# Designing a minibinder for the ATP synthase epsilon chain

The surface this binder covers has two parts. One is a largely hydrophobic patch of strands and short loops, and the other is a helical region rich in arginine and lysine. Both belong to the epsilon chain of ATP synthase from Akkermansiaceae.

Target sequence: MPMQFKIITPMRTALEAEVTAIRLPASTGEMEVLPGHASIITSVANGELTYTCPGQAPQSLFVGGGFLQVDKDDVLLVTDTALTVDEIDTTSVERALERAQAAYRDGASVLDREEQAKLEAAISKQLAMLDFRKKRRI

Starting 67-residue minibinder: MSKEEKKEEFEIELPVFIKYIYELSRKNKKSAEEAAEEFIKKQKKRGLLTEEEAEHYKKFVEAILNL

In silico complex, binder last:
């Protein structure tokens, strides 16, 4: 029996589909959700999410951090980012990465710990986006 | 602070905001709503969100509150 999968971002509902499998980067490691999975709320890390619609090959998205809720046959991901490989602009990601790295490096003696952590997270996210894109480019 | 710098700050803050609102909502849902409203209002004042975009962010926040 398929699951109902919805991905919500701040700007849009990025996905609403019936799926038979979901794989995603939970904070504790890669997690797979199949029909009959126990109810849970877990945090999600930056990385590749794959989902399989009935009778179709798996499809991939880059997802940002957020939360996944499994509630019976309903699965909801709330995340800051959900992008296909084609929606990722490599030049823009590289520029954002360079700016975040420069801010982190140049601000080392001025930034407090919270601001350093925000920049570290931003750098990590941009690197994860480039890695996801690289795996899909031939 | 330029508009582009404000936009980058917003994008960097957004993942932290999501985590904060989720964690706060587990303790006090009304406080989480108020904190989210202030965050959205700040971005509107900075010209980073239109009125329509701000309303969608509120729907996104509601999804977090109801986890």
């Amino acid at each position: 029996m398929p699951m109902q999968f919805k991905i919500i971002t701040p700007m849009r509902t990025a996905l609403e589909a019936e799926v038979t499998a979901i794989r995603l980067p939970a904070s504790t490691g890669e997690m797979e959700v199949l029909p009959g999975h126990a109810s849970i709320i877990t945090s999600v890390a930056n990385g590749e999410l794959t989902y399989t619609c009935p009778g179709q090959a798996p499809q991939s998205l880059f997802v940002g951090g957020g939360f996944l809720q499994v509630d019976k046959d309903d699965v909801l991901l709330v995340t800051d980012t959900a992008l296909t490989v084609d929606e990722i602009d490599t030049t823009s990601v590289e520029r954002a990465l360079e700016r975040a790295q420069a801010a982190y490096r140049d601000g080392a003696s001025v930034l407090d710990r919270e601001e350093q952590a925000k920049l570290e997270a931003a750098i990590s996210k941009q690197l994860a986006m480039l890695d996801f894109r690289k795996k899909r480019r031939i | 602070m330029s508009k582009e710098e404000k936009k980058e700050e917003f994008e960097i803050e957004l993942p932290v905001f999501i985590k904060y609102i989720y964690e706060l909502s587990r303790k006090n849902k009304k406080s989480a709503e108020e904190a989210a409203e202030e965050f959205i209002k700040k971005q509107k004042k900075r010209g980073l969100l239109t009125e329509e975009e701000a309303e969608h962010y509120k729907k996104f926040v509601e999804a977090i509150l109801n986890l």

The binder's third helix lies along the target's Ile8–Arg12 stretch and the neighboring Val78 and Thr79. Its first helix reaches from the target's Phe67 and Asp80 across to Arg99 and Lys118. All structures and binding effects here come from computation, with nothing measured in a lab. Each candidate is built from, and compared with, the current lead, which at first is the starting design.

## Helix 1 over the strands

Binding after Leu14→Gln and Tyr22→Phe is predicted to be stronger. Leu14 touches the target's Pro10 and Asp80, while Gln14 keeps only Pro10. Phe22 meets the target's Ile41 and Phe67 just as the tyrosine does, and the binder's His56 gains a hydrogen bond to the target's Thr13 backbone.

Taking a greasy side chain away from an aspartate could help, as could removing a hydroxyl from a hydrophobic contact, but the two effects cannot be separated. This candidate becomes the current lead, carrying both substitutions forward.

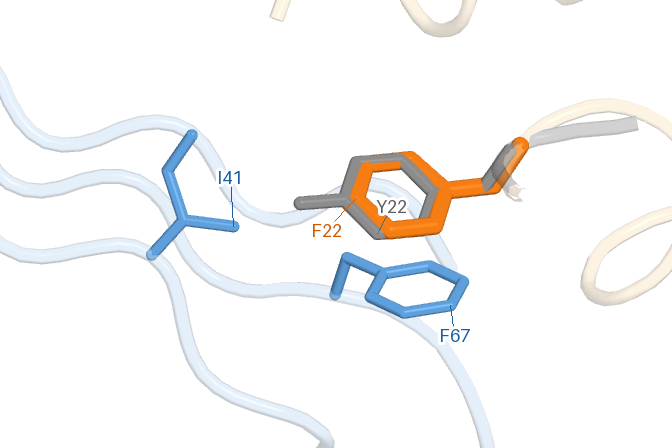
Tyr22→Phe beside the target's Ile41 and Phe67, with the old side chain in gray, the new one in orange and target residues in blue, as in all the close-ups. The close-ups each come from a single predicted structure, whose polar contacts are dashed; the discussion ignores those that don't recur across predictions.

## Helix 3 and the surface around the target's Pro10

When His56→Lys and Tyr57→Arg are applied, contact with the target should weaken sharply. In the lead, His56 hydrogen-bonds to the backbone of the target's Pro10, Arg12 and Thr13, while Tyr57 rests against Pro10 and Met11. The candidate has no reliably predicted position on the target, so its contacts cannot be read. Two flexible, positive side chains may be poor stand-ins for rings here.

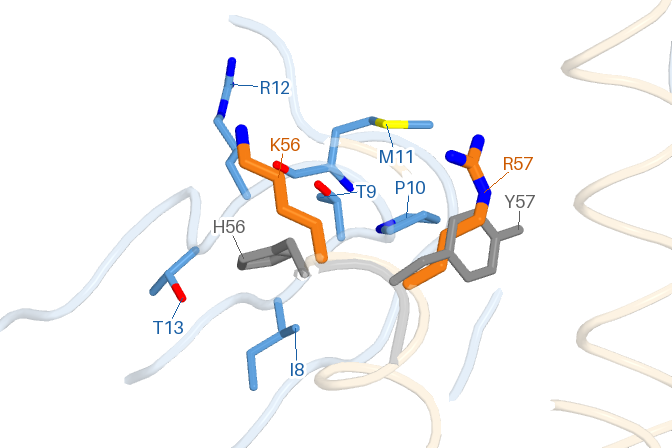
His56→Lys and Tyr57→Arg, overlaid on the lead's pose, by the target's Ile8 through Thr13.

Given Phe60→Ile and Ala63→Val, the model would expect greatly diminished binding. The lead's Phe60 nestles among the target's Ile8, Thr9, Pro10, Val78 and Thr79, while Ala63 only grazes Ile8 and Val78. No trustworthy arrangement emerges for this candidate. Losing the broad ring is the likelier cause, though the valine may contribute.

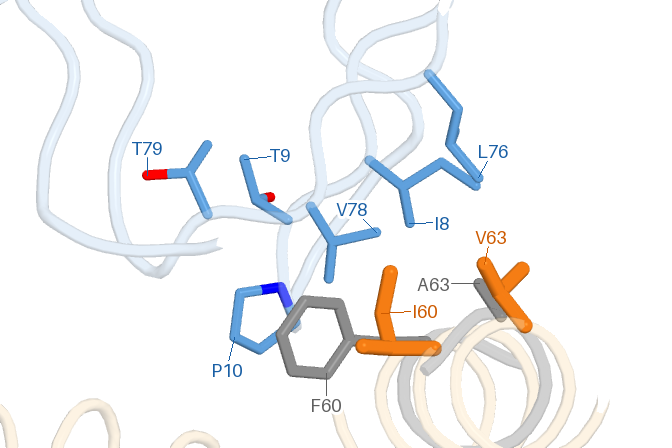
Phe60→Ile and Ala63→Val, overlaid on the lead's pose, near the target's Ile8, Pro10, Leu76 and Val78.

For Tyr57→Arg with Phe60→Leu, the predicted consequence is much weakened binding. Arg57 still touches the target's Pro10, but loses Met11 and a backbone-to-backbone hydrogen bond with Pro10. Leu60 reaches the target's Ile8, Pro10 and Val78, yet misses Thr9 and Thr79. The binder's Ile18 picks up the target's Val78 and Thr79, apparently without making up for the two missing rings.

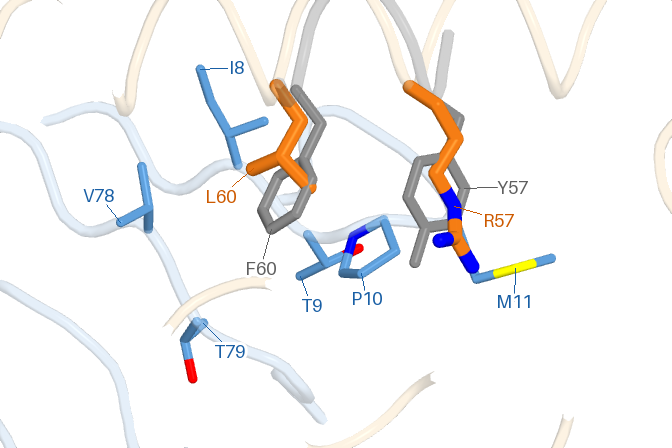
Phe60→Leu and Tyr57→Arg with the target's Ile8, Pro10, Met11, Val78 and Thr79.

Once Phe60→Tyr is made, the modelled interaction is severely undermined. The ring keeps all its neighbors, but helix 1 loosens: Ile18 loses the target's Phe67 and Asp80, and Phe22 loses its Ile41. The only chemical difference is a hydroxyl, which suggests that this site has little tolerance for extra length or polarity.

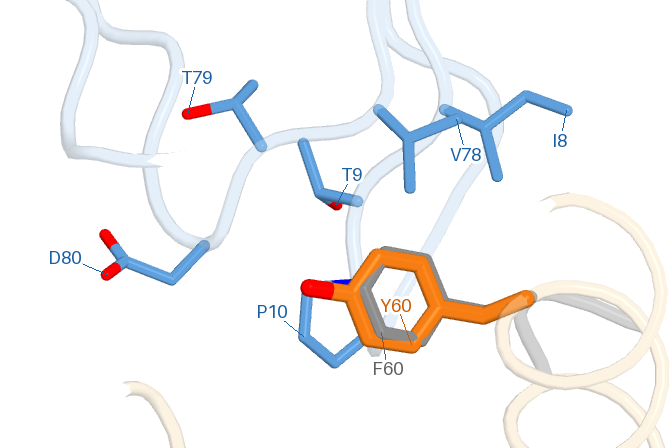
Phe60→Tyr among the target's Ile8, Thr9, Pro10, Val78, Thr79 and Asp80.

Scoring Tyr57→Leu with Leu67→Gly suggests far poorer binding. The lead's Tyr57 covers the target's Pro10 and Met11, and its last residue, Leu67, leans on the target's Phe67 and Gln69. Glycine has no side chain to offer, and leucine lacks tyrosine's flat face. The model cannot place this candidate with confidence, and either substitution could be responsible.

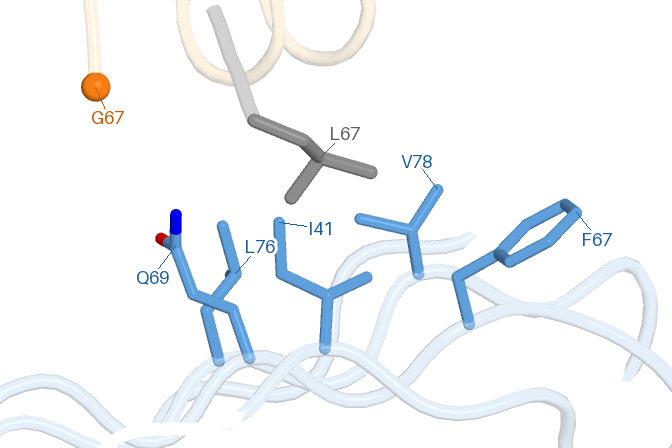
Leu67→Gly, overlaid on the lead's pose, near the target's Ile41, Phe67 and Gln69.

Binding after Tyr57→Arg alone is predicted to be much weaker. Arginine touches the target's Pro10 and hydrogen-bonds to its backbone, but gives up Met11. The binder's Leu49 also loses Met11, and His56 loses its bonds to the target's Pro10 and Thr13. A few new contacts elsewhere do not compensate. Proline and methionine both pair well with aromatic rings, which may be why tyrosine suits this spot.

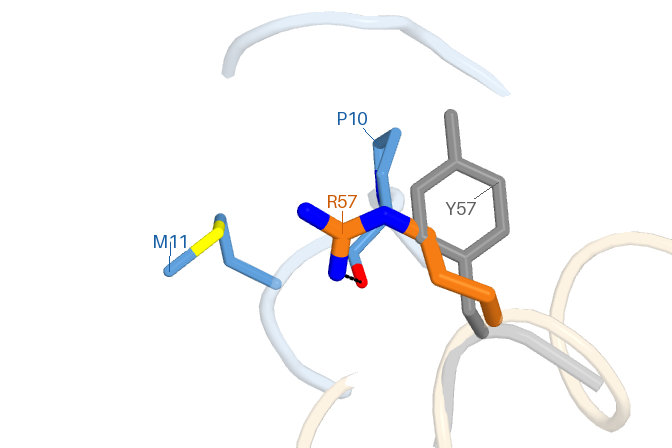
Tyr57→Arg against the target's Pro10 and Met11.

When Pro15→Tyr and His56→Tyr are applied together, contact with the target should weaken greatly. Pro15 touches the target's Asp80, whereas Tyr15 reaches its Ala121 and Lys125 and hydrogen-bonds to its Asn46. Tyr56 lies against the target's Pro10, Met11 and Arg12 and bonds to Thr13, but lacks histidine's bonds to the Pro10 and Arg12 backbone.

The new contacts look plentiful, yet the prediction falls. Histidine's particular hydrogen-bonding geometry may be what is missing, although Tyr15 cannot be ruled out.

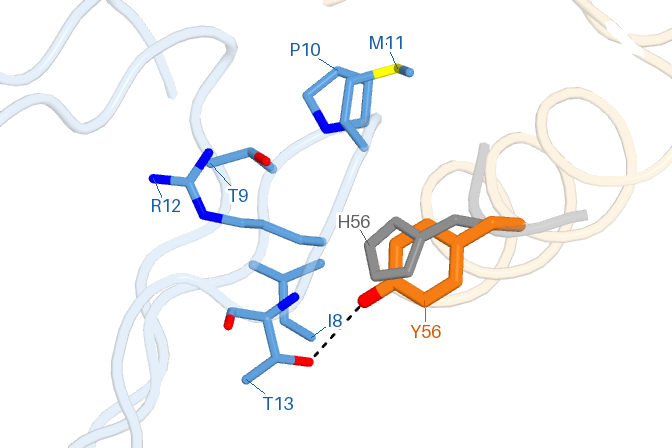
His56→Tyr along the target's Ile8 through Thr13.

Given Ile64→Met, the model would expect diminished binding. Both side chains touch the target's Val78, but the binder's Ile18 and Phe22 lose the target's Phe67 and Ile41, respectively, and His56 loses its bond to Pro10. The stiffer, branched isoleucine may brace the surrounding packing better than methionine does.

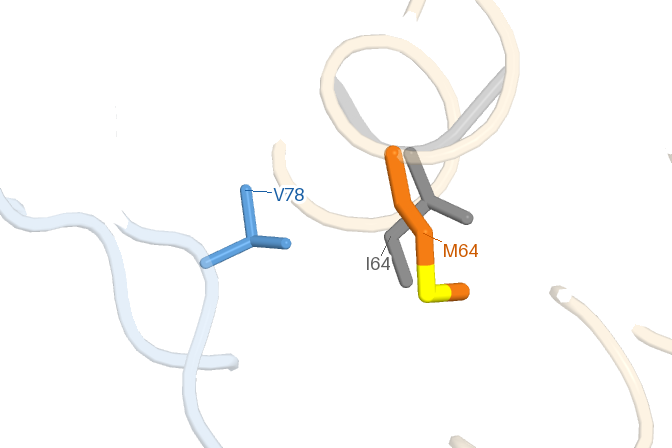
Ile64→Met next to the target's Val78.

## Contacts at the target's Lys118 and Met11

The expected consequence of Ile12→Thr with Leu49→Ile is roughly preserved binding. Thr12 keeps isoleucine's contacts with the target's Lys118 and Ala122, and Ile49 keeps leucine's with Met11. The binder's Glu13 gains a salt bridge to Lys118, while His56 drops its bonds to the target's Pro10 and Thr13. Both positions seem tolerant of these modest changes, unless their effects cancel. The current lead stays as it is.

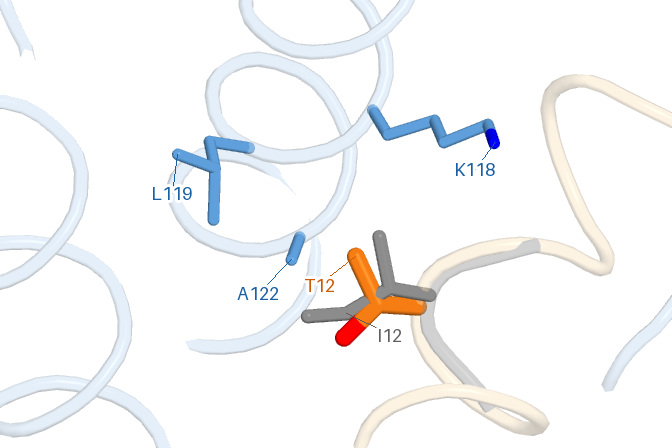
Ile12→Thr by the target's Lys118, Leu119 and Ala122.

## Where helices 1 and 3 share the strands

Once His56→Lys and Phe60→Trp are made, the predicted interaction is badly undermined. No dependable placement is found, leaving nothing to compare with the lead's contacts around the target's Pro10. Tryptophan may be too bulky for the space phenylalanine fills, and lysine may not reproduce histidine's backbone bonds, but neither idea is tested alone here.

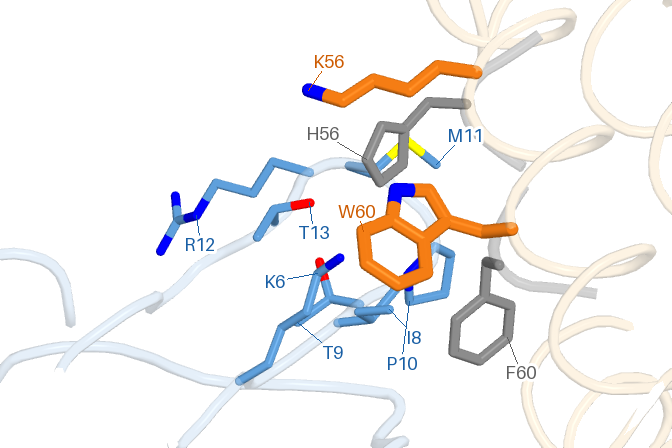
Phe60→Trp and His56→Lys, overlaid on the lead's pose, by the target's Lys6 and Ile8 through Thr13.

Scoring Gln14→Met with Ile18→Leu suggests much poorer binding. Met14 adds the target's Asp80 to glutamine's Pro10 contact. Leu18 keeps isoleucine's contacts with the target's Phe67 and Asp80 and adds Gly66 and Thr79. Meanwhile, the binder's Phe22 loses the target's Ile41, and His56 its bonds to Pro10 and Thr13. A hydrophobic residue back beside the aspartate could be costly, as could leucine's different branching.

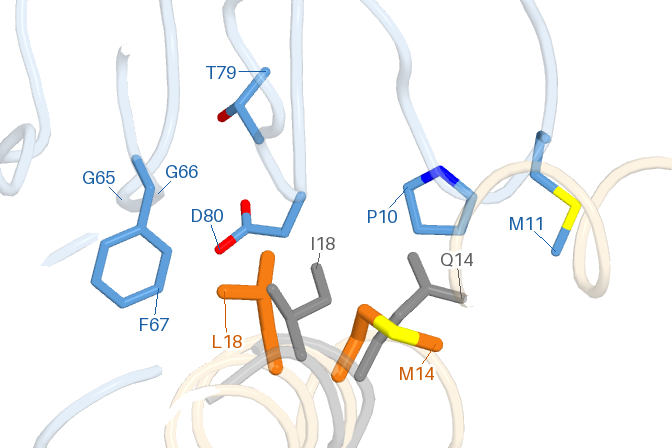
Ile18→Leu and Gln14→Met near the target's Pro10, Gly66, Phe67, Thr79 and Asp80.

Binding after Lys19→Ala and Phe60→Leu is predicted to be far weaker, and the binder's position becomes uncertain. In the lead, Lys19 only brushes the target's Phe67, whereas Phe60 sits at the center of the hydrophobic patch. That makes the leucine the main suspect, although it never appears without a second substitution.

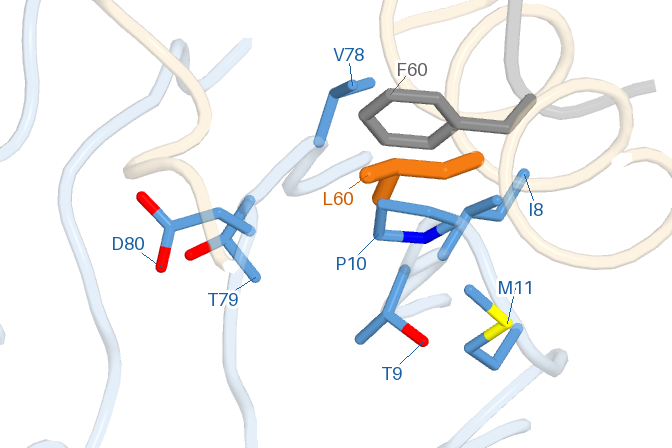
Phe60→Leu, overlaid on the lead's pose, among the target's Ile8, Pro10, Val78 and Thr79.

## The edge at the target's Arg99

When Glu8→Ile is applied, contact with the target should persist about unchanged. Glutamate forms a salt bridge with the target's Arg99, and isoleucine gives this up while still touching the arginine. Exposed salt bridges compete with water and often contribute little, which could explain the indifference. The lead keeps Glu8.

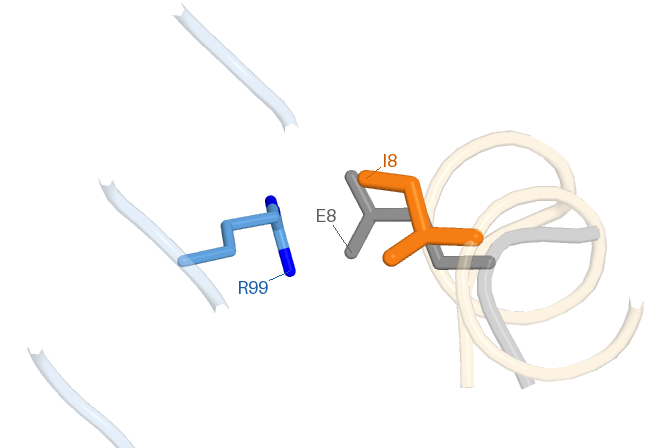
Glu8→Ile beside the target's Arg99.

## Helix 3 and the binder's tail

Given His56→Phe, the model would expect drastically diminished binding, and it finds no convincing way to seat the binder. Phenylalanine keeps a ring but has no nitrogens with which to hydrogen-bond to the backbone around the target's Arg12. Together with the lysine and tyrosine candidates, this single substitution suggests that position 56 needs a ring that is both compact and polar.

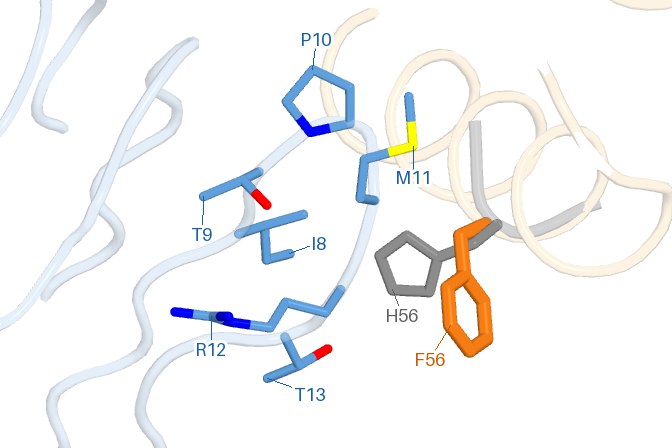
His56→Phe, overlaid on the lead's pose, along the target's Ile8 through Thr13.

For Leu67→Val, the computed consequence is greatly weakened binding. Leucine touches both Phe67 and Gln69 on the target, while the shorter valine reaches only Gln69. The binder's Phe60 also loses the target's Thr79. Chain ends are often dispensable, but this one appears to need enough reach to cover the target's aromatic ring.

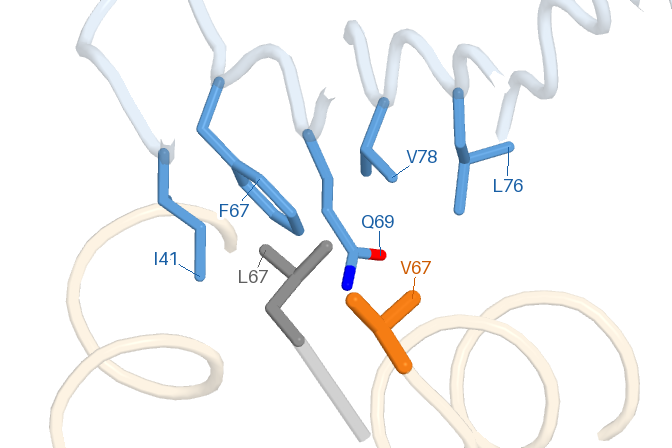
Leu67→Val near the target's Ile41, Phe67, Gln69, Leu76 and Val78.

## Helix 1 against the target's helices

Once Pro15→Met is made, the interaction is predicted to be strengthened. Proline touches the target's Asp80, whereas methionine extends to Ala121 and Lys125, where it can lie against the alanine and the lysine's hydrocarbon stem. Farther along, the binder's Glu4 gains a salt bridge with the target's Arg95, and Glu5 and Glu8 pick up Arg99 and Ala96, respectively. The hydrogen bonds from the binder's His56 and Tyr57 to the target's Pro10 are lost.

Removing a proline may also let helix 1 settle differently. Tyr15 reaches the same helical site, but its paired substitution obscures whether it helps. The Met15 candidate becomes the current lead.

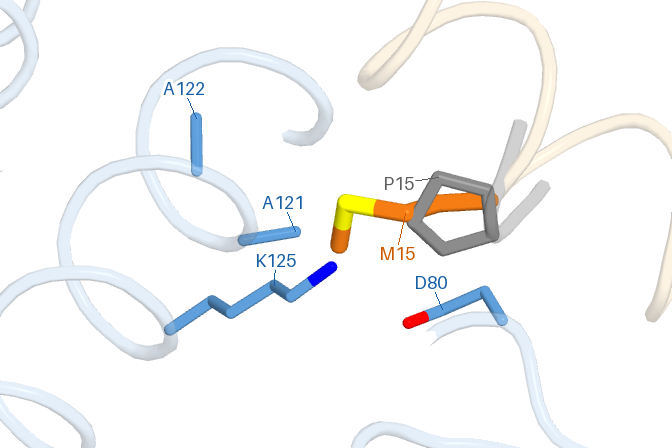
Pro15→Met with the target's Asp80, Ala121, Ala122 and Lys125.

## Helix 3 around the target's Val78

Scoring Phe60→Tyr on this lead suggests far poorer binding. Tyrosine keeps the phenylalanine's contacts and now adds a hydrogen bond to the target's Thr79 backbone, but the binder's Ile18 again loses the target's Phe67. Even with a partner for it, the hydroxyl seems to disturb the fit of helix 1.

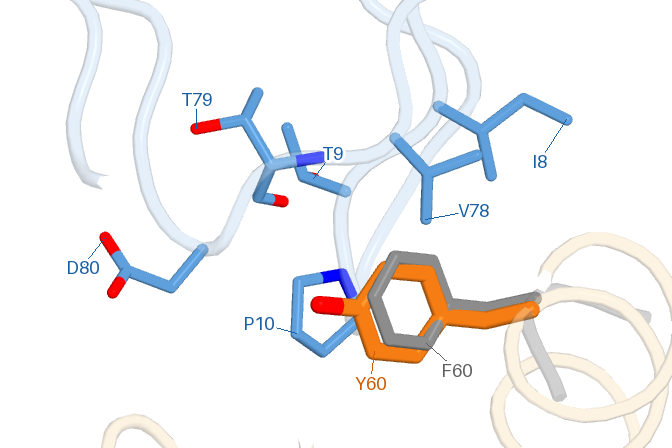
Phe60→Tyr among the target's Ile8, Pro10, Val78, Thr79 and Asp80.

Binding after Ala63→Tyr is predicted to be about the same. Alanine is only just within reach of the target's Ile8, Leu76 and Val78, and tyrosine makes proper contact with all three. The binder's Tyr57 regains its backbone bond to the target's Pro10, while His56 loses one to Thr9. There is evidently room for a large ring, but the contacts do not explain why it brings no gain. The lead keeps Ala63.

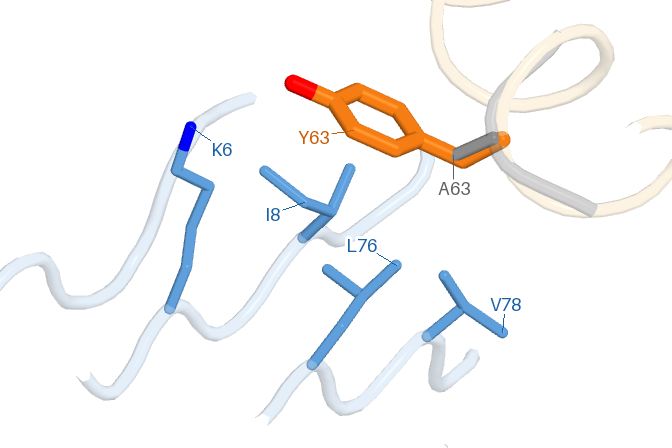
Ala63→Tyr by the target's Lys6, Ile8, Leu76 and Val78.

## The whole interface

The best design overall combines Leu14→Gln, Pro15→Met and Tyr22→Phe. It is predicted to bind far better than the starting design, and its interface is modelled with confidence.

Final sequence: MSKEEKKEEFEIEQMVFIKYIFELSRKNKKSAEEAAEEFIKKQKKRGLLTEEEAEHYKKFVEAILNL

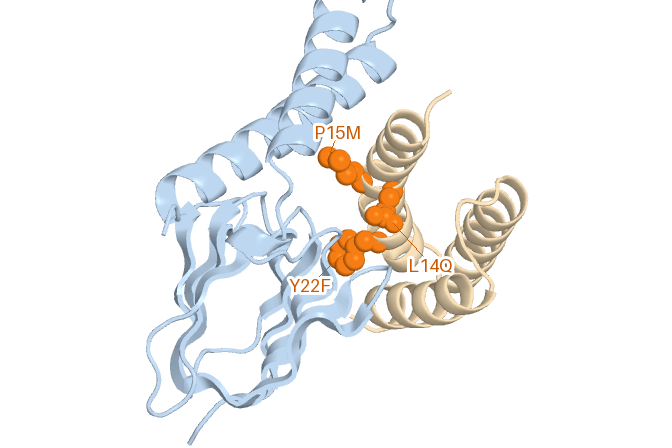
The final complex, with the target in pale blue, the binder in pale orange and side chains that differ from the start as orange spheres.

## What this target wants from a binder

The predictions favor an interface anchored by helix 3. The binder needs a phenylalanine at 60 between the target's Pro10 and Val78, a tyrosine at 57 over Pro10 and Met11, and a histidine at 56 bonding to the nearby backbone. Branched hydrophobic side chains complete the patch, with Ile64 on the target's Val78 and Leu67 reaching its Phe67.

On helix 1, the predictions favor a long, nonpolar methionine at 15, directed toward the target's Ala121 and Lys125. Gln14 and Phe22 are favored as a pair, and Ile18 is worth keeping against the target's Phe67, since several candidates with weaker predicted binding lose that contact. Binder positions 8, 12, 49 and 63 appear more forgiving.

The substitutions to avoid are tyrosine at 60, arginine at 57, phenylalanine at 56, methionine at 64 and valine at 67, each of which lowers predicted binding on its own. Every other replacement tried at 56, 57 or 60 also fares badly, though only in combination. Extra contacts are no guarantee of a gain: around the target's Pro10, the predictions favor side chains of closely matched shape and polarity.